# Mutations in a minibinder against a halobacterial metal-binding protein

The target was a metal-binding protein from Halobacteria.

Target sequence: MNAQELVHLHALLFELRAALEREGMVADDAFDAYEAQPVRPQHIHRSKEAHETAIGLLLDGLGQSVRIHPPPEHVSAS

Starting binder sequence: SRREVRELLRELRRLRARGPKDPIFRKTLEVLEEIAERLDAEVRPGPSGRALRIARVVLRSFEKVERAVTREEAAAQ

Folding the sequences together gives this model.
């Protein structure tokens, strides 16, 4: 994939995370690694490799969130 | 809807069966399939129509990229 395609994918996965968060499907710390690095989809001049790394971290968090079924909610904190 | 989730899951499986070469493409399809399977298994209402639309846009982007790569490889032979 070229840099433009990677930036577009990064933006789509960022929005997918946001959509799943609104449905309560994201694990609490699943995106800590993504949050720790500075590259965001609007940083279109950052390197192809920087966007690839950020994409990988989003994919890791998404996979973690959906593979780990939230435990049955015995206490609602939200 | 659940029907839309199952349609997405079928499309994801067809794309993965074609064996895309790009490692980011492959991992994205794997994770999207896991998401779709979780949505299909969810009893409570609430699969986001937005999440399904975003996943479908990702699939369309990958189909376009994959067709271009396949044409280039065929022409090189």
């Amino acid at each position: 994939m070229n840099a433009q395609e990677l930036v577009h994918l990064h933006a789509l996965l960022f929005e997918l995370r946001a959509a799943l968060e609104r449905e309560g499907m994201v694990a609490d710390d699943a995106f800590d690694a993504y949050e720790a690095q500075p590259v965001r989809p609007q940083h279109i001049h950052r390197s192809k490799e920087a966007h690839e790394t950020a994409i990988g971290l989003l994919l890791d968090g998404l996979g973690q969130s959906v593979r780990i079924h939230p435990p049955p909610e015995h206490v609602s904190a939200s | 809807s659940r029907r839309e989730v199952r349609e997405l899951l079928r499309e994801l499986r067809r794309l993965r069966a074609r064996g895309p070469k790009d490692p980011i493409f492959r991992k994205t399809l794997e994770v999207l399939e896991e998401i779709a399977e979780r949505l299909d298994a969810e009893v409570r209402p609430g699969p986001s129509g937005r999440a399904l639309r975003i996943a479908r846009v990702v699939l369309r982007s990958f189909e376009k990229v994959e067709r271009a790569v396949t044409r280039e490889e065929a022409a090189a032979q």

All structures and outcomes described here were predicted by a model, and none was measured in an experiment.

## 1. Arg38Lys/Gly46Asn

The Arg38Lys/Gly46Asn mutant ranked level with the starting design, which remained the running best. Arg38, in the binder's second helix, lay against target Met25, Val66, His69 and Pro70 and hydrogen-bonded to His69. Lysine retained only Met25 and Val66, suggesting that the reach to His69 and Pro70 was dispensable. Binder loop position 46 made no lasting target contact as either residue.

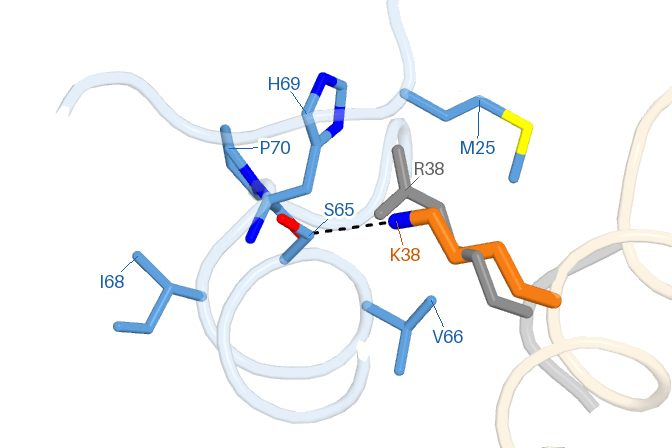
Arg38Lys, with the old side chain in gray, the new one in orange and target residues including Met25, Val66, His69 and Pro70 in blue. Only one of the repeated predictions is pictured each time, with dashes for its possible hydrogen bonds; the discussion ignores those that don't recur across predictions.

## 2. Ile24Arg

Ile24Arg ranked lower than the running best. Ile24, early in the binder's second helix, rested against target Glu52. Arginine kept that contact, formed a salt bridge with Glu52 and reached target Leu6, but binder Val58 lost touch with target Leu9. The new ion pair may not have repaid the cost of placing a long, charged side chain beside nonpolar residues.

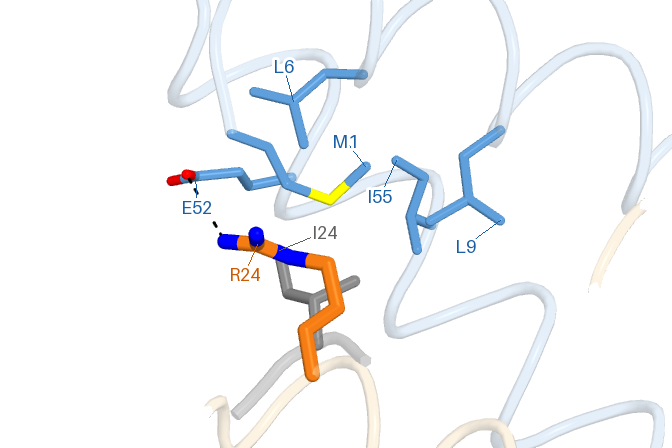
Ile24Arg among target Met1, Leu6, Leu9, Glu52 and Ile55.

## 3. Lys27Trp/Ser48Arg

Lys27Trp/Ser48Arg left the ranking essentially unchanged. Lys27, in the binder's second helix, lay along target Leu59 and formed a salt bridge with Asp60. Tryptophan gave up the bridge but covered target Gly56, Leu59 and Asp60. Binder loop position 48 only grazed target Glu23, before and after. Elsewhere, binder Arg38 gained a hydrogen bond to the backbone of target Ser65.

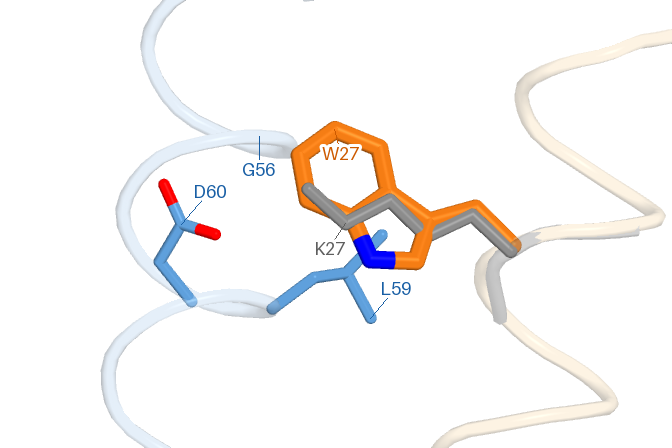
Lys27Trp beside target Gly56, Leu59 and Asp60.

## 4. Lys27Arg

Lys27Arg came out about even with the running best. Like lysine, arginine carries a positive charge on an aliphatic stem, and it preserved both the contact with target Leu59 and the salt bridge with Asp60. A new hydrogen bond from binder Arg38 to the backbone of target Val66 brought no evident advantage.

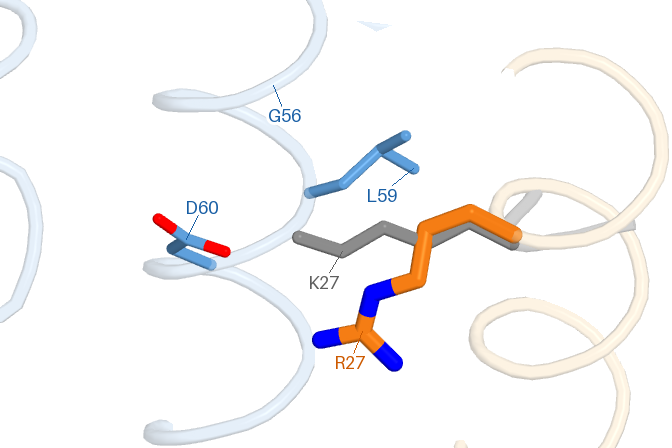
Lys27Arg with target Gly56, Leu59 and Asp60.

## 5. Lys64Ala

Lys64Ala ranked about the same as the running best and was not kept. In this pose, neither lysine nor alanine at this site in the binder's third helix engaged the target consistently, so shortening the side chain probably mattered little. Binder Arg38 picked up a contact with target Pro71.

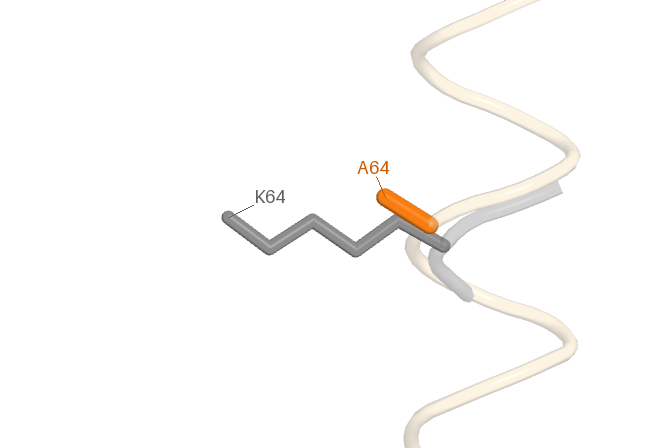
Lys64Ala, with no target residue near enough to be drawn.

## 6. Arg38Trp/Gly46Tyr

Arg38Trp/Gly46Tyr was comparable to the running best by the score. Tryptophan stayed against target Met25 and hydrogen-bonded to the His69 backbone, but lacked arginine's contacts with Val66 and Pro70. Binder Tyr46, like the glycine, found no steady partner.

The binder also shifted. Its Arg50 lost a salt bridge with target Glu15 and met Glu23, while its Ile54 reached target Ala19 and Leu20. Binder Ile35 and Leu39 parted from target Leu20 and Met25, respectively. The gains and losses may have roughly cancelled.

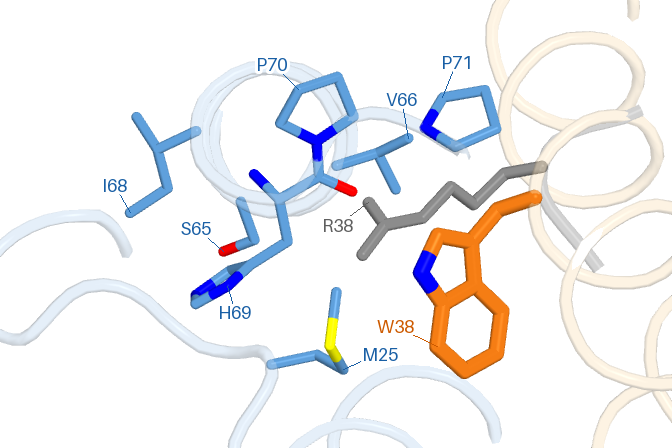
Arg38Trp near target Met25, Val66, His69, Pro70 and Pro71.

## 7. Arg38Pro/Phe62Ala

The Arg38Pro/Phe62Ala mutant was predicted to bind worse than the running best. Proline kept none of the arginine's contacts, and alanine, in the binder's third helix, lost those that phenylalanine had made with target Met1 and Leu9. Binder Val65 reached target Met1, but binder Ile35, Leu39 and Arg50 separated from target Leu20, Met25 and Ala19, respectively.

Proline tends to disrupt helices, and removing an aromatic ring takes away hydrophobic surface. Either could explain the decline, and this mutant did not separate them.

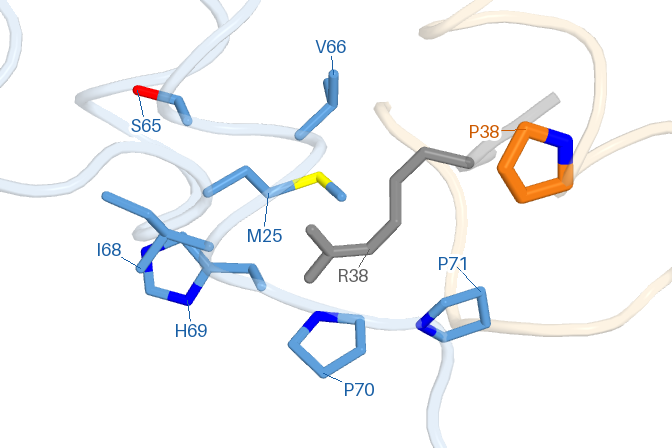
Arg38Pro near target Met25, Val66, His69, Pro70 and Pro71.

## 8. Glu34Trp

With Glu34Trp, the ranking held steady. Glu34, in the binder's second helix, leaned on target Arg67 and formed a salt bridge with it. Tryptophan could not pair charges, but lay against both Arg67 and target Gly63. Its broad ring plausibly made up for the missing bridge.

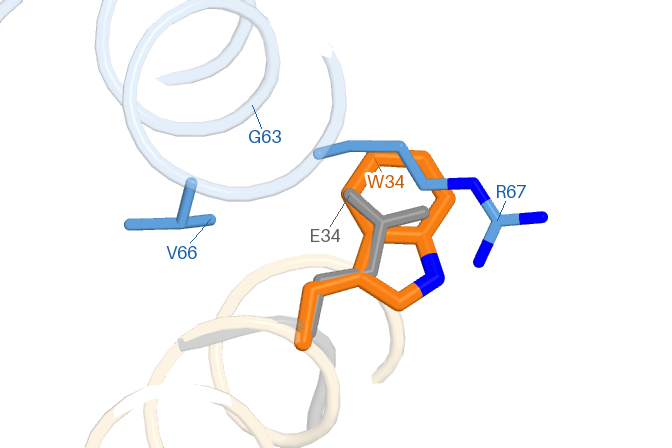
Glu34Trp beside target Gly63, Val66 and Arg67.

## 9. Phe62Trp

Phe62Trp came out behind the running best in the prediction. The binder's phenylalanine had touched target Met1 and Leu9, whereas tryptophan touched only Met1. Binder Arg38 gained target Pro71, evidently without offsetting the change. The larger ring may have been unable to settle against Leu9, a contact also missing in the mutant with alanine here. Shape seemed to matter more than bulk.

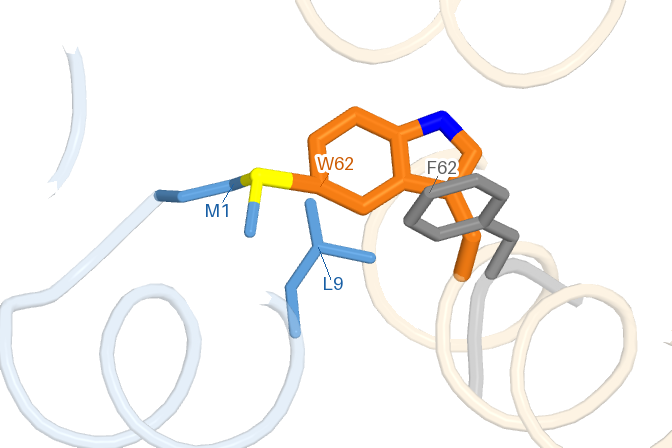
Phe62Trp with target Met1 and Leu9.

## 10. Thr28Arg

Thr28Arg ranked far lower than the running best. Thr28, in the binder's second helix, sat against target Leu59. The mutant could not be placed reliably on the target, so there were no new contacts to interpret. One possibility is that a site suited to a compact threonine had no room for a long, charged side chain.

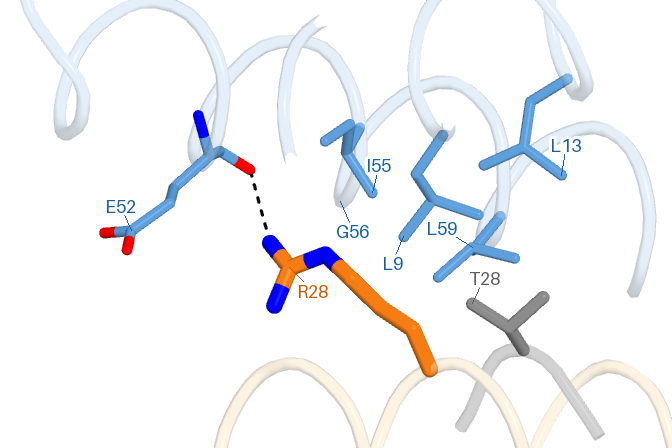
Thr28Arg with target Leu9, Leu13, Ile55 and Leu59 among the surrounding residues.

## 11. Lys27Thr

Lys27Thr ranked on a par with the running best. Threonine maintained the contact with target Leu59 and lost the salt bridge with Asp60. Lysine, tryptophan, arginine and threonine at binder position 27 all touched Leu59 and fared alike, suggesting that the bridge contributed little.

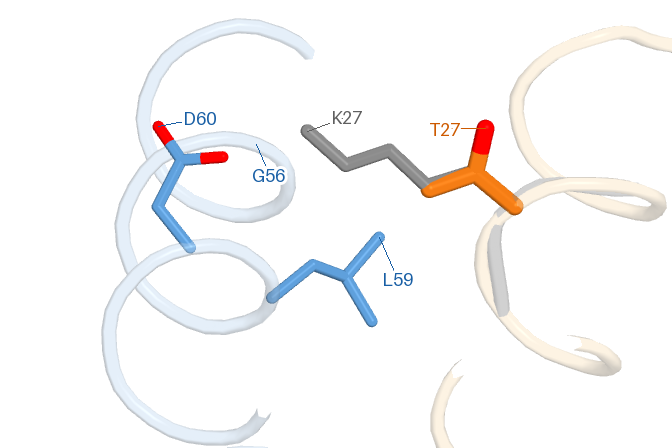
Lys27Thr next to target Gly56, Leu59 and Asp60.

## 12. Ile24Glu/Glu34Asp

Ile24Glu/Glu34Asp was inferior to the running best by the score. Glutamate at binder position 24 still touched target Glu52 and added Ile55, but brought its negative charge close to that of Glu52. The shorter binder Asp34 kept the salt bridge with target Arg67 without nestling against it. Repulsion at position 24 was a plausible cause, although neither mutation was tried alone.

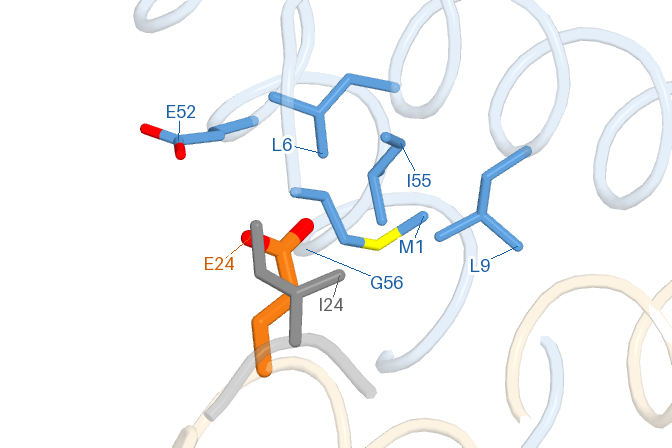
Ile24Glu among target Met1, Leu6, Leu9, Glu52, Ile55 and Gly56.

## 13. Ile24Asn

Ile24Asn ranked worse than the running best, which was still the starting design. Asparagine replaced isoleucine's packing against target Glu52 with a hydrogen bond and touched target Leu6. As with arginine here, binder Val58 lost target Leu9.

Mutants with positive, negative and neutral polar residues at binder position 24 had all fallen behind. A preference for a hydrophobic side chain would explain this better than charge alone.

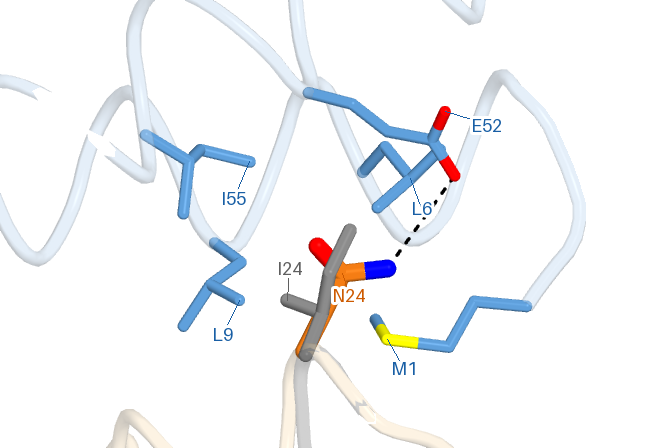
Ile24Asn with target Met1, Leu6, Leu9, Glu52 and Ile55.

## 14. Phe25Leu

Phe25Leu ranked far higher than the starting design and became the running best. Phenylalanine at this site in the binder's second helix had made no stable target contact, whereas leucine settled against target Met1.

The pose changed as well. Binder Arg50 gave up its salt bridge with target Glu15 and lay against Glu23 and Met25, while binder Arg53 formed a salt bridge with target Glu23. Binder Ile35 lost target Leu20, and binder Leu39 lost target Met25.

The smaller, still hydrophobic leucine may have let the helices seat more favorably. Arg38Trp/Gly46Tyr had produced several of the same rearrangements without benefit, so movement alone was unlikely to be the explanation.

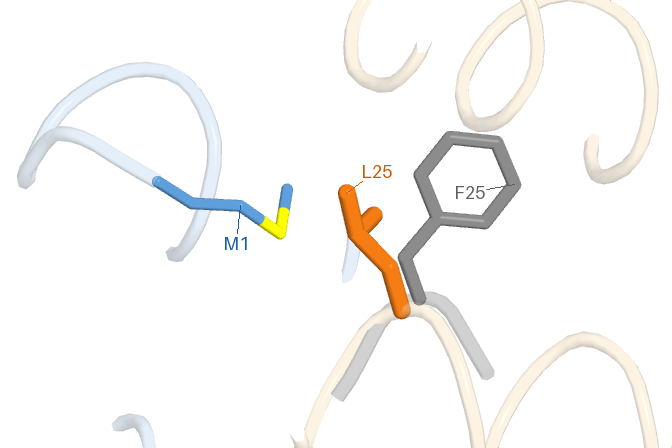
Phe25Leu beside target Met1.

## 15. Pro45Ala/Lys64Ala

Added to Phe25Leu, Pro45Ala/Lys64Ala came out ahead in the prediction, and both mutations were carried into the new running best. Pro45, at the end of the binder's second helix, had no persistent target contact, and alanine only brushed target Val75. In the shifted pose, binder Lys64 had lain against target Glu5, His8 and Leu12, whereas alanine just skimmed His8 and Leu12. Meanwhile, binder Ile24 gained target Met1, and binder Thr28 gained target Leu9.

Trimming the lysine may have allowed a closer fit, and replacing the proline may have steadied the helix. Lys64Ala alone had been neutral, but in a pose where it was out of contact, so the credit could not be assigned to either mutation.

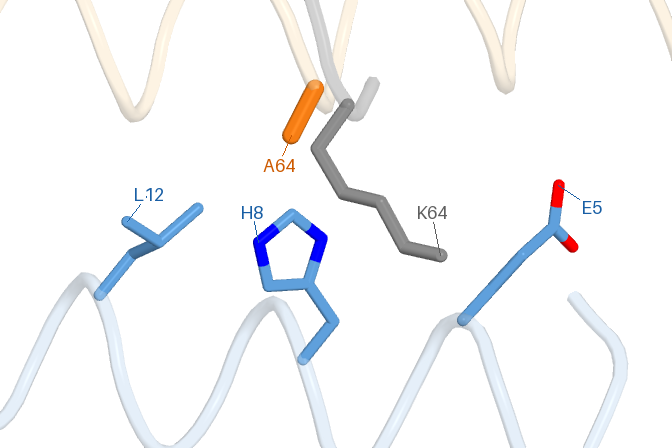
Lys64Ala with target Glu5, His8 and Leu12.

## 16. Arg53Lys

Arg53Lys roughly tied with the running best and was not carried forward. Both side chains, extending from the binder's third helix, formed a salt bridge with target Glu23. Either form of positive charge appeared to serve.

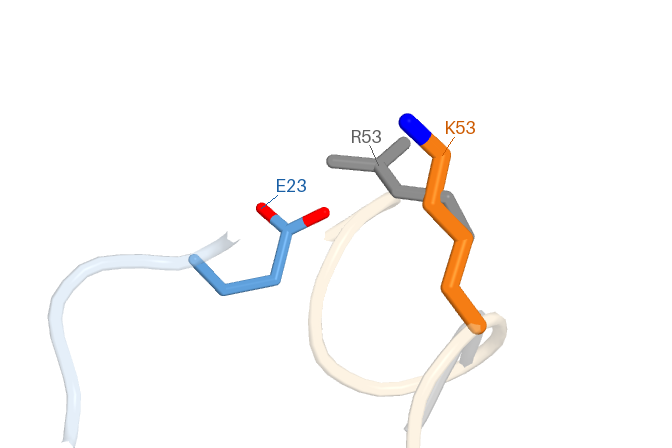
Arg53Lys next to target Glu23.

## The overall best design

The best design was Phe25Leu/Pro45Ala/Lys64Ala. It ranked far higher than the start, and its interface was predicted with confidence.

Final binder sequence: SRREVRELLRELRRLRARGPKDPILRKTLEVLEEIAERLDAEVRAGPSGRALRIARVVLRSFEAVERAVTREEAAAQ

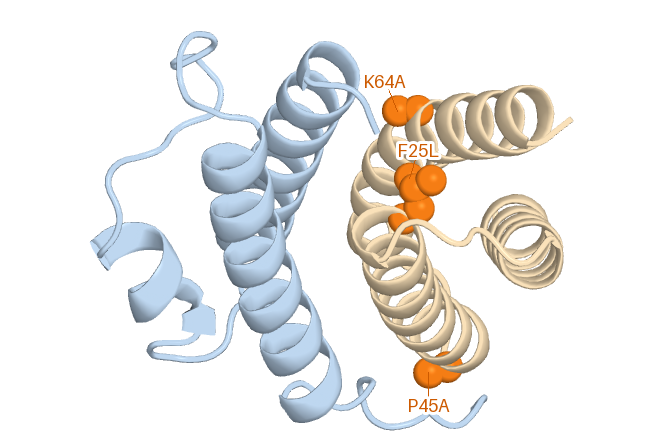
The final complex, with the target in pale blue, the binder in pale orange and the side chains changed by Phe25Leu/Pro45Ala/Lys64Ala as orange spheres.

## What the target wanted from a binder

The predictions favored a largely hydrophobic face spread across the binder's second and third helices. In the final design, binder Ile24 and Leu25 met target Met1, while binder Thr28, Val31 and Ile35 covered target Leu9, Leu16, Leu59, Leu62 and Val66. Binder Ile54, Val57 and Val58, which were never varied, extended this face over target Leu16, Ala19 and Leu20. The clearest preferences were for leucine over phenylalanine at binder position 25, isoleucine over polar residues at 24, and compact threonine over arginine at 28. With Leu25 present, alanines at 45 and 64 were favored as a pair.

Binder Lys27, Glu34, Arg53, Arg60 and Arg71 formed salt bridges with target Asp60, Arg67, Glu23, Glu15 and Glu5, respectively. Those tested were forgiving: binder positions 27 and 34 accepted uncharged residues, and 53 accepted lysine. Binder position 38, facing target Met25 and the His69 loop, tolerated lysine or tryptophan in double mutants.

The predictions argued against polar or charged residues at binder position 24 and, most strongly, arginine at 28. They also disfavored Phe62Trp and Arg38Pro/Phe62Ala in the starting design, although binder Phe62 was no longer among the final contacts, so its role may depend on the pose.